Designing a minibinder for 3-hydroxybutyryl-CoA dehydratase

The starting design is an 82-residue minibinder that lays its first strand alongside a strand of 3-hydroxybutyryl-CoA dehydratase and rests its first helix against the neighbouring target helices. All structures and effects on binding here are computed estimates, presumably reasonable but not measured.

Target sequence: MNAKLAFEDLKLEETREAVVVESLTRTQIVQYAAGSGDFNPIHHDETFATKAAGYPSVFAHGMLTMGLTGRLLTDWLGDGVLRSFGVRFVRQVWPGDSLKATGRVTRLEPGAGEGLVEIELVTSNQKGEPVVTGSATAVLPRRG

Starting binder: MSDERVTITFTPLGPDRVNADIRVEDDETGVQKMALRRLPWRSPEDLLRLAFAAASAGTAPGYRKERDPETGFPVLVPDDDD

Folding the sequences together gives this model.
Amino acid sequence: MNAKLAFEDLKLEETREAVVVESLTRTQIVQYAAGSGDFNPIHHDETFATKAAGYPSVFAHGMLTMGLTGRLLTDWLGDGVLRSFGVRFVRQVWPGDSLKATGRVTRLEPGAGEGLVEIELVTSNQKGEPVVTGSATAVLPRRG
Amino acid sequence: MSDERVTITFTPLGPDRVNADIRVEDDETGVQKMALRRLPWRSPEDLLRLAFAAASAGTAPGYRKERDPETGFPVLVPDDDD
Repeated sequence: MNAKLAFEDLKLEETREAVVVESLTRTQIVQYAAGSGDFNPIHHDETFATKAAGYPSVFAHGMLTMGLTGRLLTDWLGDGVLRSFGVRFVRQVWPGDSLKATGRVTRLEPGAGEGLVEIELVTSNQKGEPVVTGSATAVLPRRG
Repeated sequence: MSDERVTITFTPLGPDRVNADIRVEDDETGVQKMALRRLPWRSPEDLLRLAFAAASAGTAPGYRKERDPETGFPVLVPDDDD
């Protein structure tokens, strides 16, 4: 466990933002397909995505965008501190999109030696439209 | 757009290992589950890649796929767990 801060370093309603990808490339989507093994052709076959499936182009895996959202949490809170991470996919993410993840502390629950933190999450595209919504919980060490 | 939700639950196993339980809910296909057991801590991004590699290819490099004898759902375990 490599926490980056103590429970007392967070305040209710505190926010953190990060741009988690700038101008997502088709190459990045293909790299995710290869790394994950998710080769659904809507993510990499332009002819299939446009002509068979009726989308404007190929687009990102939902789980790629969940992973990008998760970077906010690990960069902010550290490794090994997460206890839950849940999301809902609310909009497709297209090649060329830039994504900004935002976390807001919605719950702080002190305990003995450690405290529980709940964070509301929204990741939005360059137009300000949400693409991922969700929440996470983490356990952080206390200073005393 | 489909109404898909994904939840990961992390259960620590001492200072450097974790169990992760992944639940995927979709209004049309229902609920699917996968477990990752006794893994080094990894970012959620890395865990999601591992889970889907195991689901789609049947294996992931450095890991083996087993079945939980009590529940029957798939479990991903490191090959070098000795």

Binder residues Glu4, Val6, Ile8 and Phe10 form backbone hydrogen bonds with target Phe89, Val87, Phe85 and Arg83, respectively. On the binder's helix, Pro44, Leu48 and Phe52 meet a nonpolar surface formed by target Leu82, Phe85, Met66 and Met63. This design is the current lead at the outset.

1. Is E4R+W41Y+E45L worth pursuing, where binder Glu4 touches target Phe89, Trp41 touches target Gly80, and Glu45 forms a salt bridge with target Arg71? Not for binding, which is predicted to be unchanged. Leu45 trades the salt bridge for contact with target Tyr32 and Leu64, Tyr41 also reaches target Met1, and Arg4 keeps the old contacts. Gains and losses may cancel.

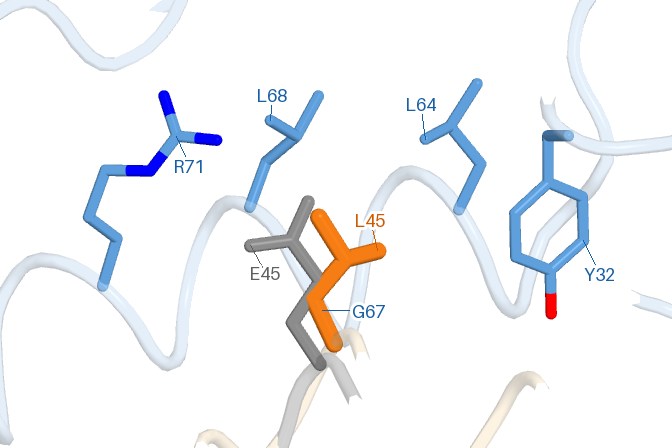
E45L beside target Tyr32, Leu64 and Arg71, with the old side chain gray, the new one orange and target residues blue. Here and below, any dashes link polar atoms that lie close in one sampled model; the description keeps to bonds found in a majority of the models.

2. With M1Y replacing a loop methionine that lies against target Phe89, Arg91 and Gln92, is it true that the predicted hold is poorer? No, modelled binding is comparable. The tyrosine exchanges target Phe89 for Val90, apparently an even trade at the chain's end.

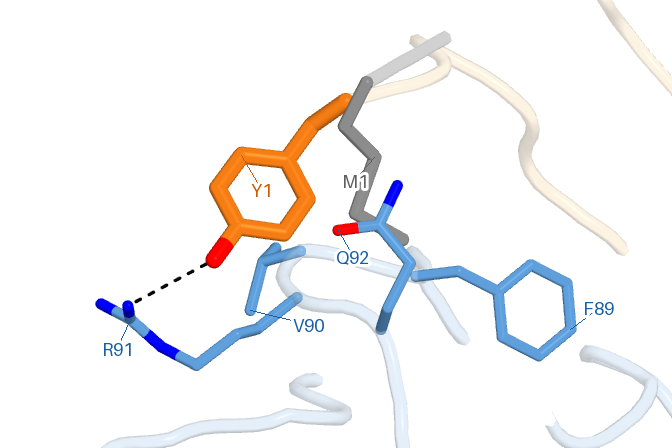
M1Y beside target Phe89, Val90, Arg91 and Gln92.

3. Would T7R, at a strand threonine lying over target Gly86, be expected to give a firmer hold? Yes, the predicted hold is firmer, and this candidate becomes the current lead. Arg7 touches the same glycine and gains no partner, so the contacts leave the improvement unexplained.

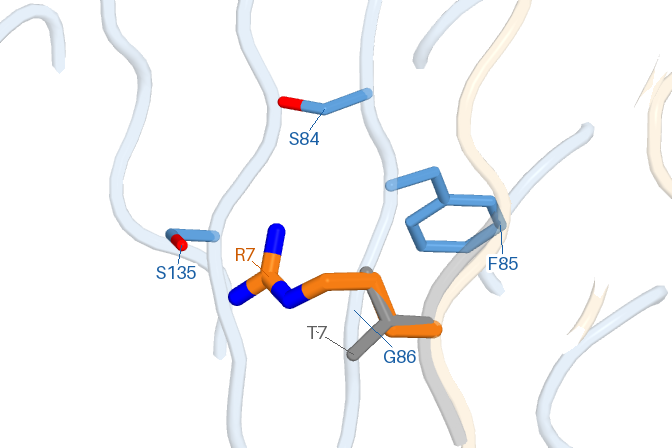
T7R beside target Ser84, Phe85 and Gly86.

4. Is R49W worth taking up, at a helix arginine resting on target Tyr32, Gly35 and Ser36? No, it is expected to bind worse. Trp49 misses target Ser36, and binder Phe52 loses touch with target Gly37. A rigid ring probably follows this surface less well than a flexible arginine.

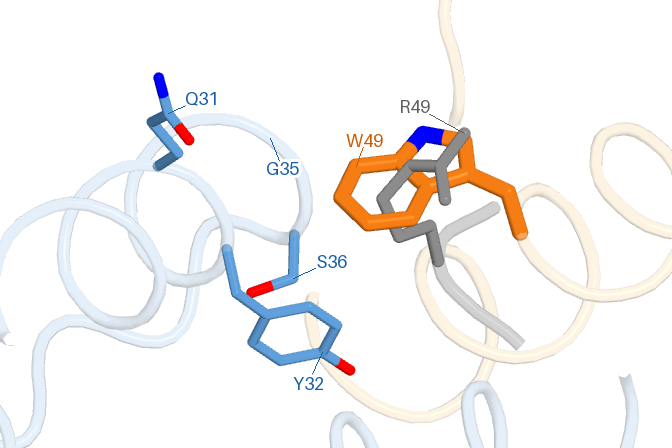
R49W beside target Tyr32, Gly35 and Ser36.

5. Does L48Y+R49Q+F52K weaken the predicted hold, given that these helix positions touch target Met66 (Leu48), Tyr32, Gly35 and Ser36 (Arg49), and Gly37, Asp38 and Met63 (Phe52)? Yes, computed binding is poorer. Gln49 keeps its partners and Lys52 forms a salt bridge with target Asp38, but Lys52 leaves target Met63 and Tyr48 shifts from target Met66 to Met63. Disturbed nonpolar packing may outweigh the new charge pair.

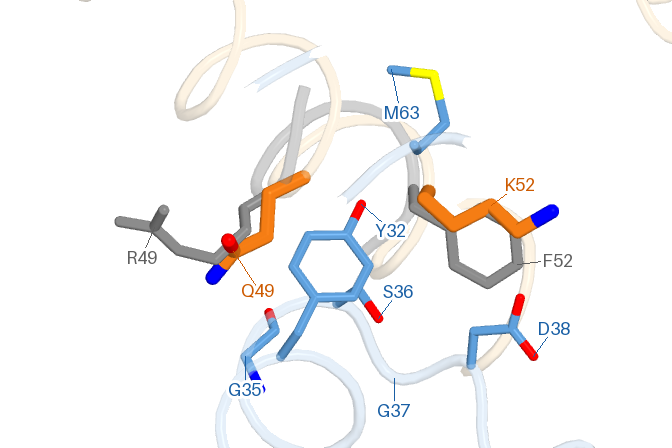
F52K and R49Q beside target Tyr32, Ser36, Asp38 and Met63.

6. Would the binder be expected to hold more firmly with D3W+E4M+L48N, where Asp3 pairs with target Arg88, Glu4 leans on target Phe89 and Leu48 on target Met66? No, far less firmly in the prediction. Trp3 gives up the salt bridge to touch target Phe89 and Arg91, Met4 keeps only its backbone bond, and Asn48 turns to target Tyr32. Binder Pro44 also leaves target Leu82 and Phe85. A polar residue at 48 may unseat the helix, though the three effects cannot be separated.

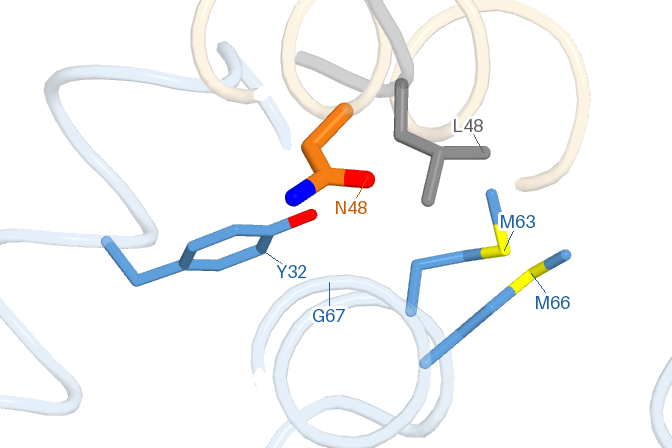
L48N beside target Tyr32, Met63 and Met66.

7. Is P44I+E45N+L48I worth pursuing, with Pro44 now against target Thr74, Leu82 and Phe85, Glu45 paired with target Arg71, and Leu48 on target Met66? No, predicted binding is worse. Ile44 adds target Gly70 and Ile48 adds target Met63 and Phe85, while Asn45 loses the salt bridge. The extra contacts bring no net benefit, perhaps because asparagine and isoleucine suit a helix less well than glutamate and leucine.

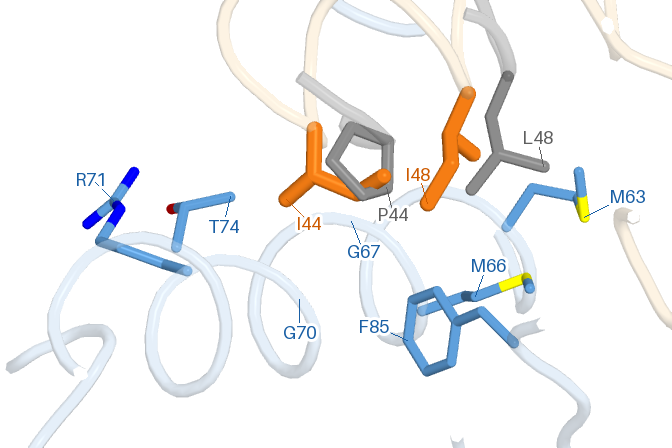
P44I and L48I beside target Met63, Met66, Gly70, Thr74 and Phe85.

8. With R7L+P12I+E45I replacing residues that meet target Gly86, Arg83 and Arg71, respectively, is it true that predicted binding suffers? Yes, it is modelled as far weaker. Leu7 only grazes target Val87 and Arg88, and Ile45 cannot form the salt bridge, although Ile12 gains target Leu82 and a backbone bond to target Arg83. Losing proline's rigidity may contribute, but no edit is isolated here.

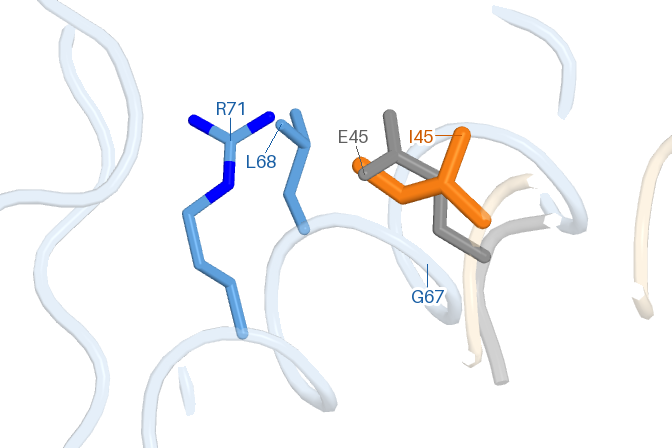
E45I beside target Gly67, Leu68 and Arg71.

9. Would E4A, trimming the strand glutamate that lies against target Phe89, be expected to tighten the grip? No, the computed grip is looser. Ala4 keeps the backbone hydrogen bond but no longer rests against that residue, suggesting that the longer side chain supplies useful packing.

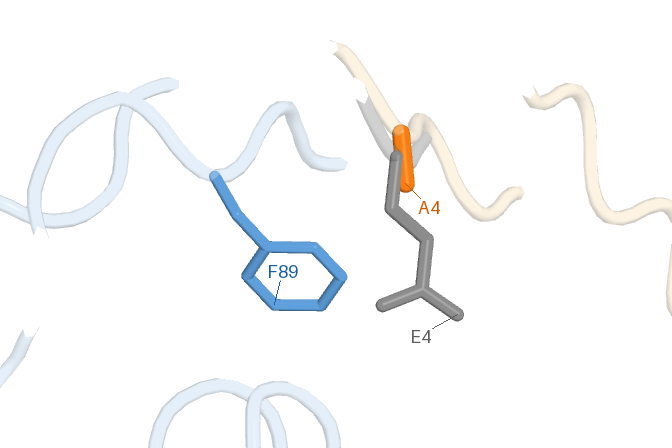
E4A beside target Phe89.

10. Is P44V worth adopting, at the helix proline that touches target Thr74, Leu82 and Phe85? Yes, it is predicted to bind better and joins T7R in the current lead. Val44 exchanges target Thr74 for Gly70, binder Leu48 spreads onto target Met63 and Phe85, and binder Ser56 bonds to the backbone of target Ser36. The helix may settle more snugly on the nonpolar surface.

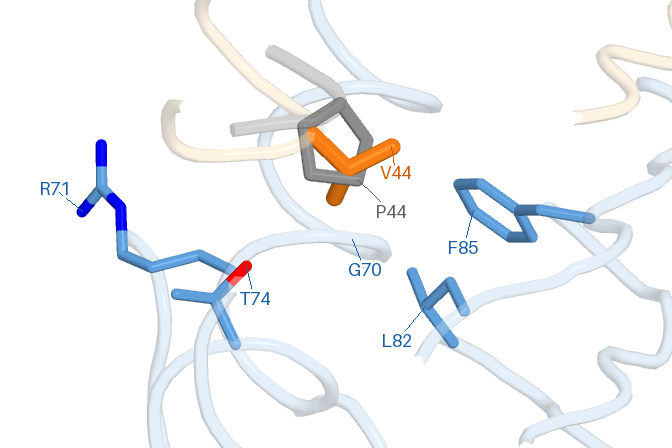
P44V beside target Gly70, Thr74, Leu82 and Phe85.

11. Is I22V+F52E+A60V predicted to bind more poorly, given that binder Phe52 touches target Asp38 and Met63, while Ile22 in the second strand and Ala60 in a loop make no lasting target contact? No, it is expected to bind more strongly, and all three edits enter the current lead. Glu52 keeps both partners, adds target Ser36 and hydrogen-bonds to target Tyr32, while the valines still lack a steady partner. That bond may outweigh repulsion from target Asp38, though the valines could also help indirectly.

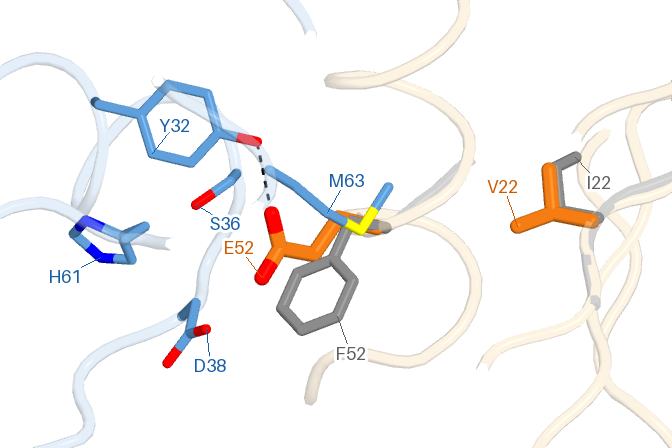
F52E and I22V, shown with target Tyr32, Ser36, Asp38 and Met63.

12. Would I8V, shortening the strand isoleucine on target Phe85, make the predicted hold firmer? No, it is modelled as about as firm as before. Val8 keeps both the packing and the backbone bond, so the extra carbon seems dispensable.

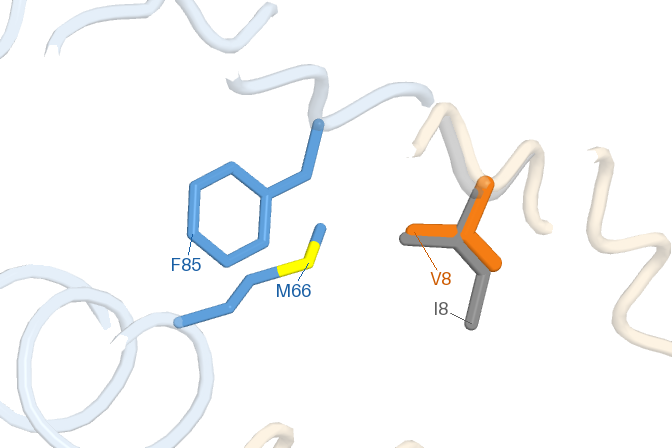
I8V beside target Met66 and Phe85.

13. Is R7T+V44P+E45A worth pursuing, where Arg7 covers target Gly86, Val44 meets target Gly70, Leu82 and Phe85, and Glu45 pairs with target Arg71? Not for predicted binding, which stays about level, so the current lead stands. Thr7 still covers the glycine, Pro44 returns to target Thr74, and Ala45 touches only target Gly67. Undoing two earlier gains costs nothing evident, perhaps because helix-friendly alanine compensates or because those gains matter less in this background.

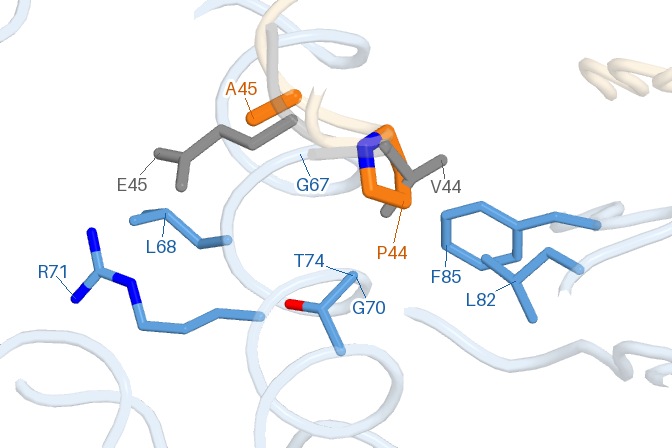
V44P and E45A beside target Gly67, Gly70, Arg71 and Thr74.

14. With P12E replacing the strand proline that rests on target Arg83, is it true that modelled binding falls off? Yes, the predicted loss is large. Glu12 forms a salt bridge with that arginine, but binder Pro15 loses its backbone bond to target Met1, binder Ile8 shifts from target Phe85 to Met66, and target Arg88 switches from binder Asp3 to Asp27. The proline probably holds the strand and following loop in shape.

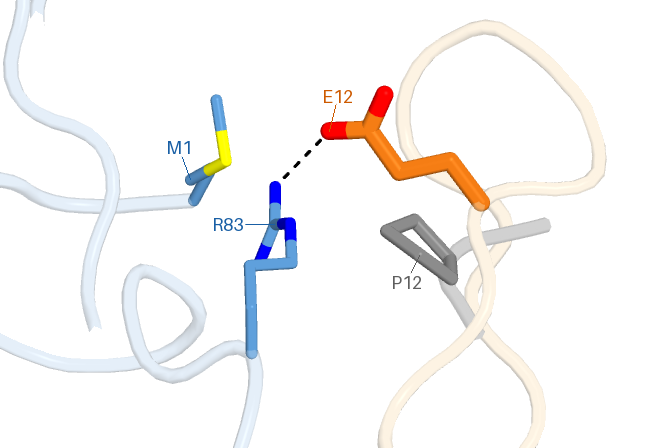
P12E beside target Met1 and Arg83.

15. Would E52N be expected to hold more firmly, replacing a glutamate that bonds to target Tyr32 and sits near the like charge of target Asp38? No, the computed hold is weaker. Asn52 hydrogen-bonds to both but no longer nestles against the tyrosine. Glutamate's reach may matter more than relieving the repulsion.

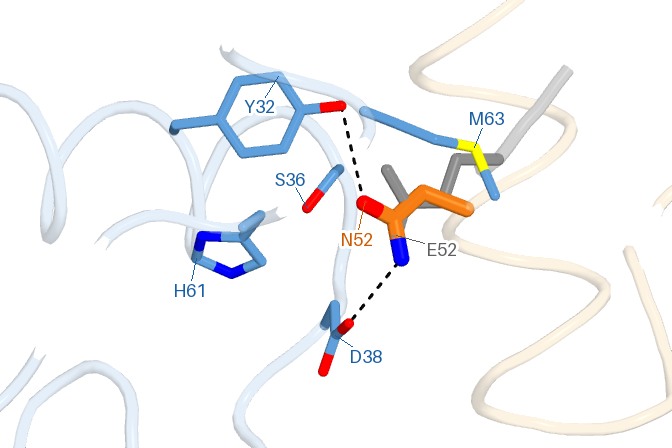
E52N beside target Tyr32, Ser36, Asp38 and Met63.

16. Is R7W worth taking up, at the arginine lying over target Gly86? Not for binding, which is expected to stay much the same. Trp7 covers the same glycine, suggesting that positive charge is not essential here.

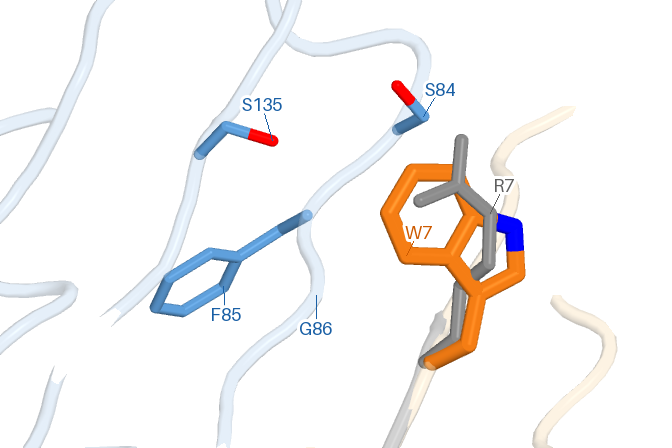
R7W beside target Ser84, Phe85 and Gly86.

17. Is T9D+L48A+R49A expected to bind more poorly, given that Thr9 skims target Arg83 and Ser84, Leu48 covers target Met63, Met66 and Phe85, and Arg49 lies along target Tyr32, Gly35 and Ser36? Yes, far more poorly in the prediction. Asp9 remains peripheral, Ala48 keeps only target Met63, and Ala49 loses target Gly35. Binder Asp3 also loses its salt bridge and Pro15 its backbone bond. Reduced helix packing is a plausible cause, though Asp9 may share the blame.

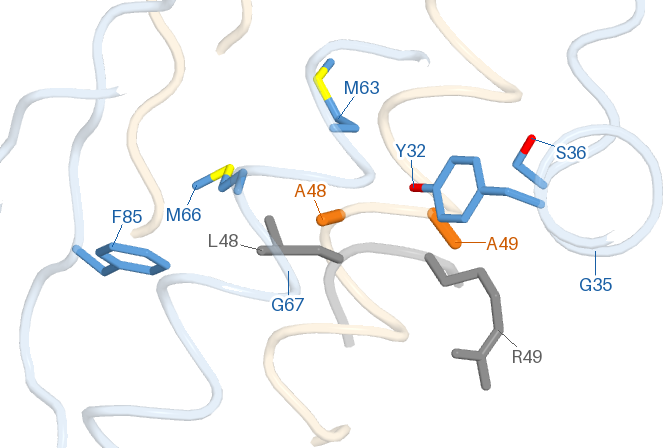
L48A and R49A beside target Tyr32, Gly35, Met63, Met66 and Phe85.

The best design overall is candidate 11, which carries T7R+I22V+P44V+F52E+A60V. It is predicted to bind far better than the start, through a confidently modelled interface.

Final binder: MSDERVRITFTPLGPDRVNADVRVEDDETGVQKMALRRLPWRSVEDLLRLAEAAASAGTVPGYRKERDPETGFPVLVPDDDD

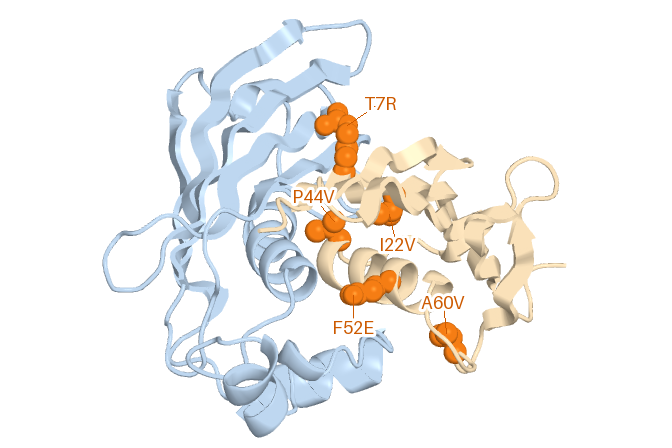
The final complex, with the target pale blue, the binder pale orange and side chains that differ from the start as orange spheres.

What does this target want from a binder? The predictions favor a strand whose positions 4, 6, 8 and 10 pair with the target's backbone from Phe89 to Arg83. Binder position 4 does best with a side chain that packs against target Phe89, nonpolar residues fill 6, 8 and 10, and proline is favored at 12. Arginine and tryptophan serve about equally at 7.

On the binder's helix, the predictions favor compact valine at 44, although proline can serve, and leucine at 48 over target Met63, Met66 and Phe85. Arginine at 49 and glutamate at 52 provide long polar side chains against target Tyr32 and Ser36, while the salt bridge from 45 appears optional. The predictions argue against alanine at 4, glutamate at 12, tryptophan at 49 and asparagine at 52. Every candidate that replaces binder Leu48 also fares worse, though always alongside other edits, and a new salt bridge is no assurance of better predicted binding when existing packing or backbone bonds are lost.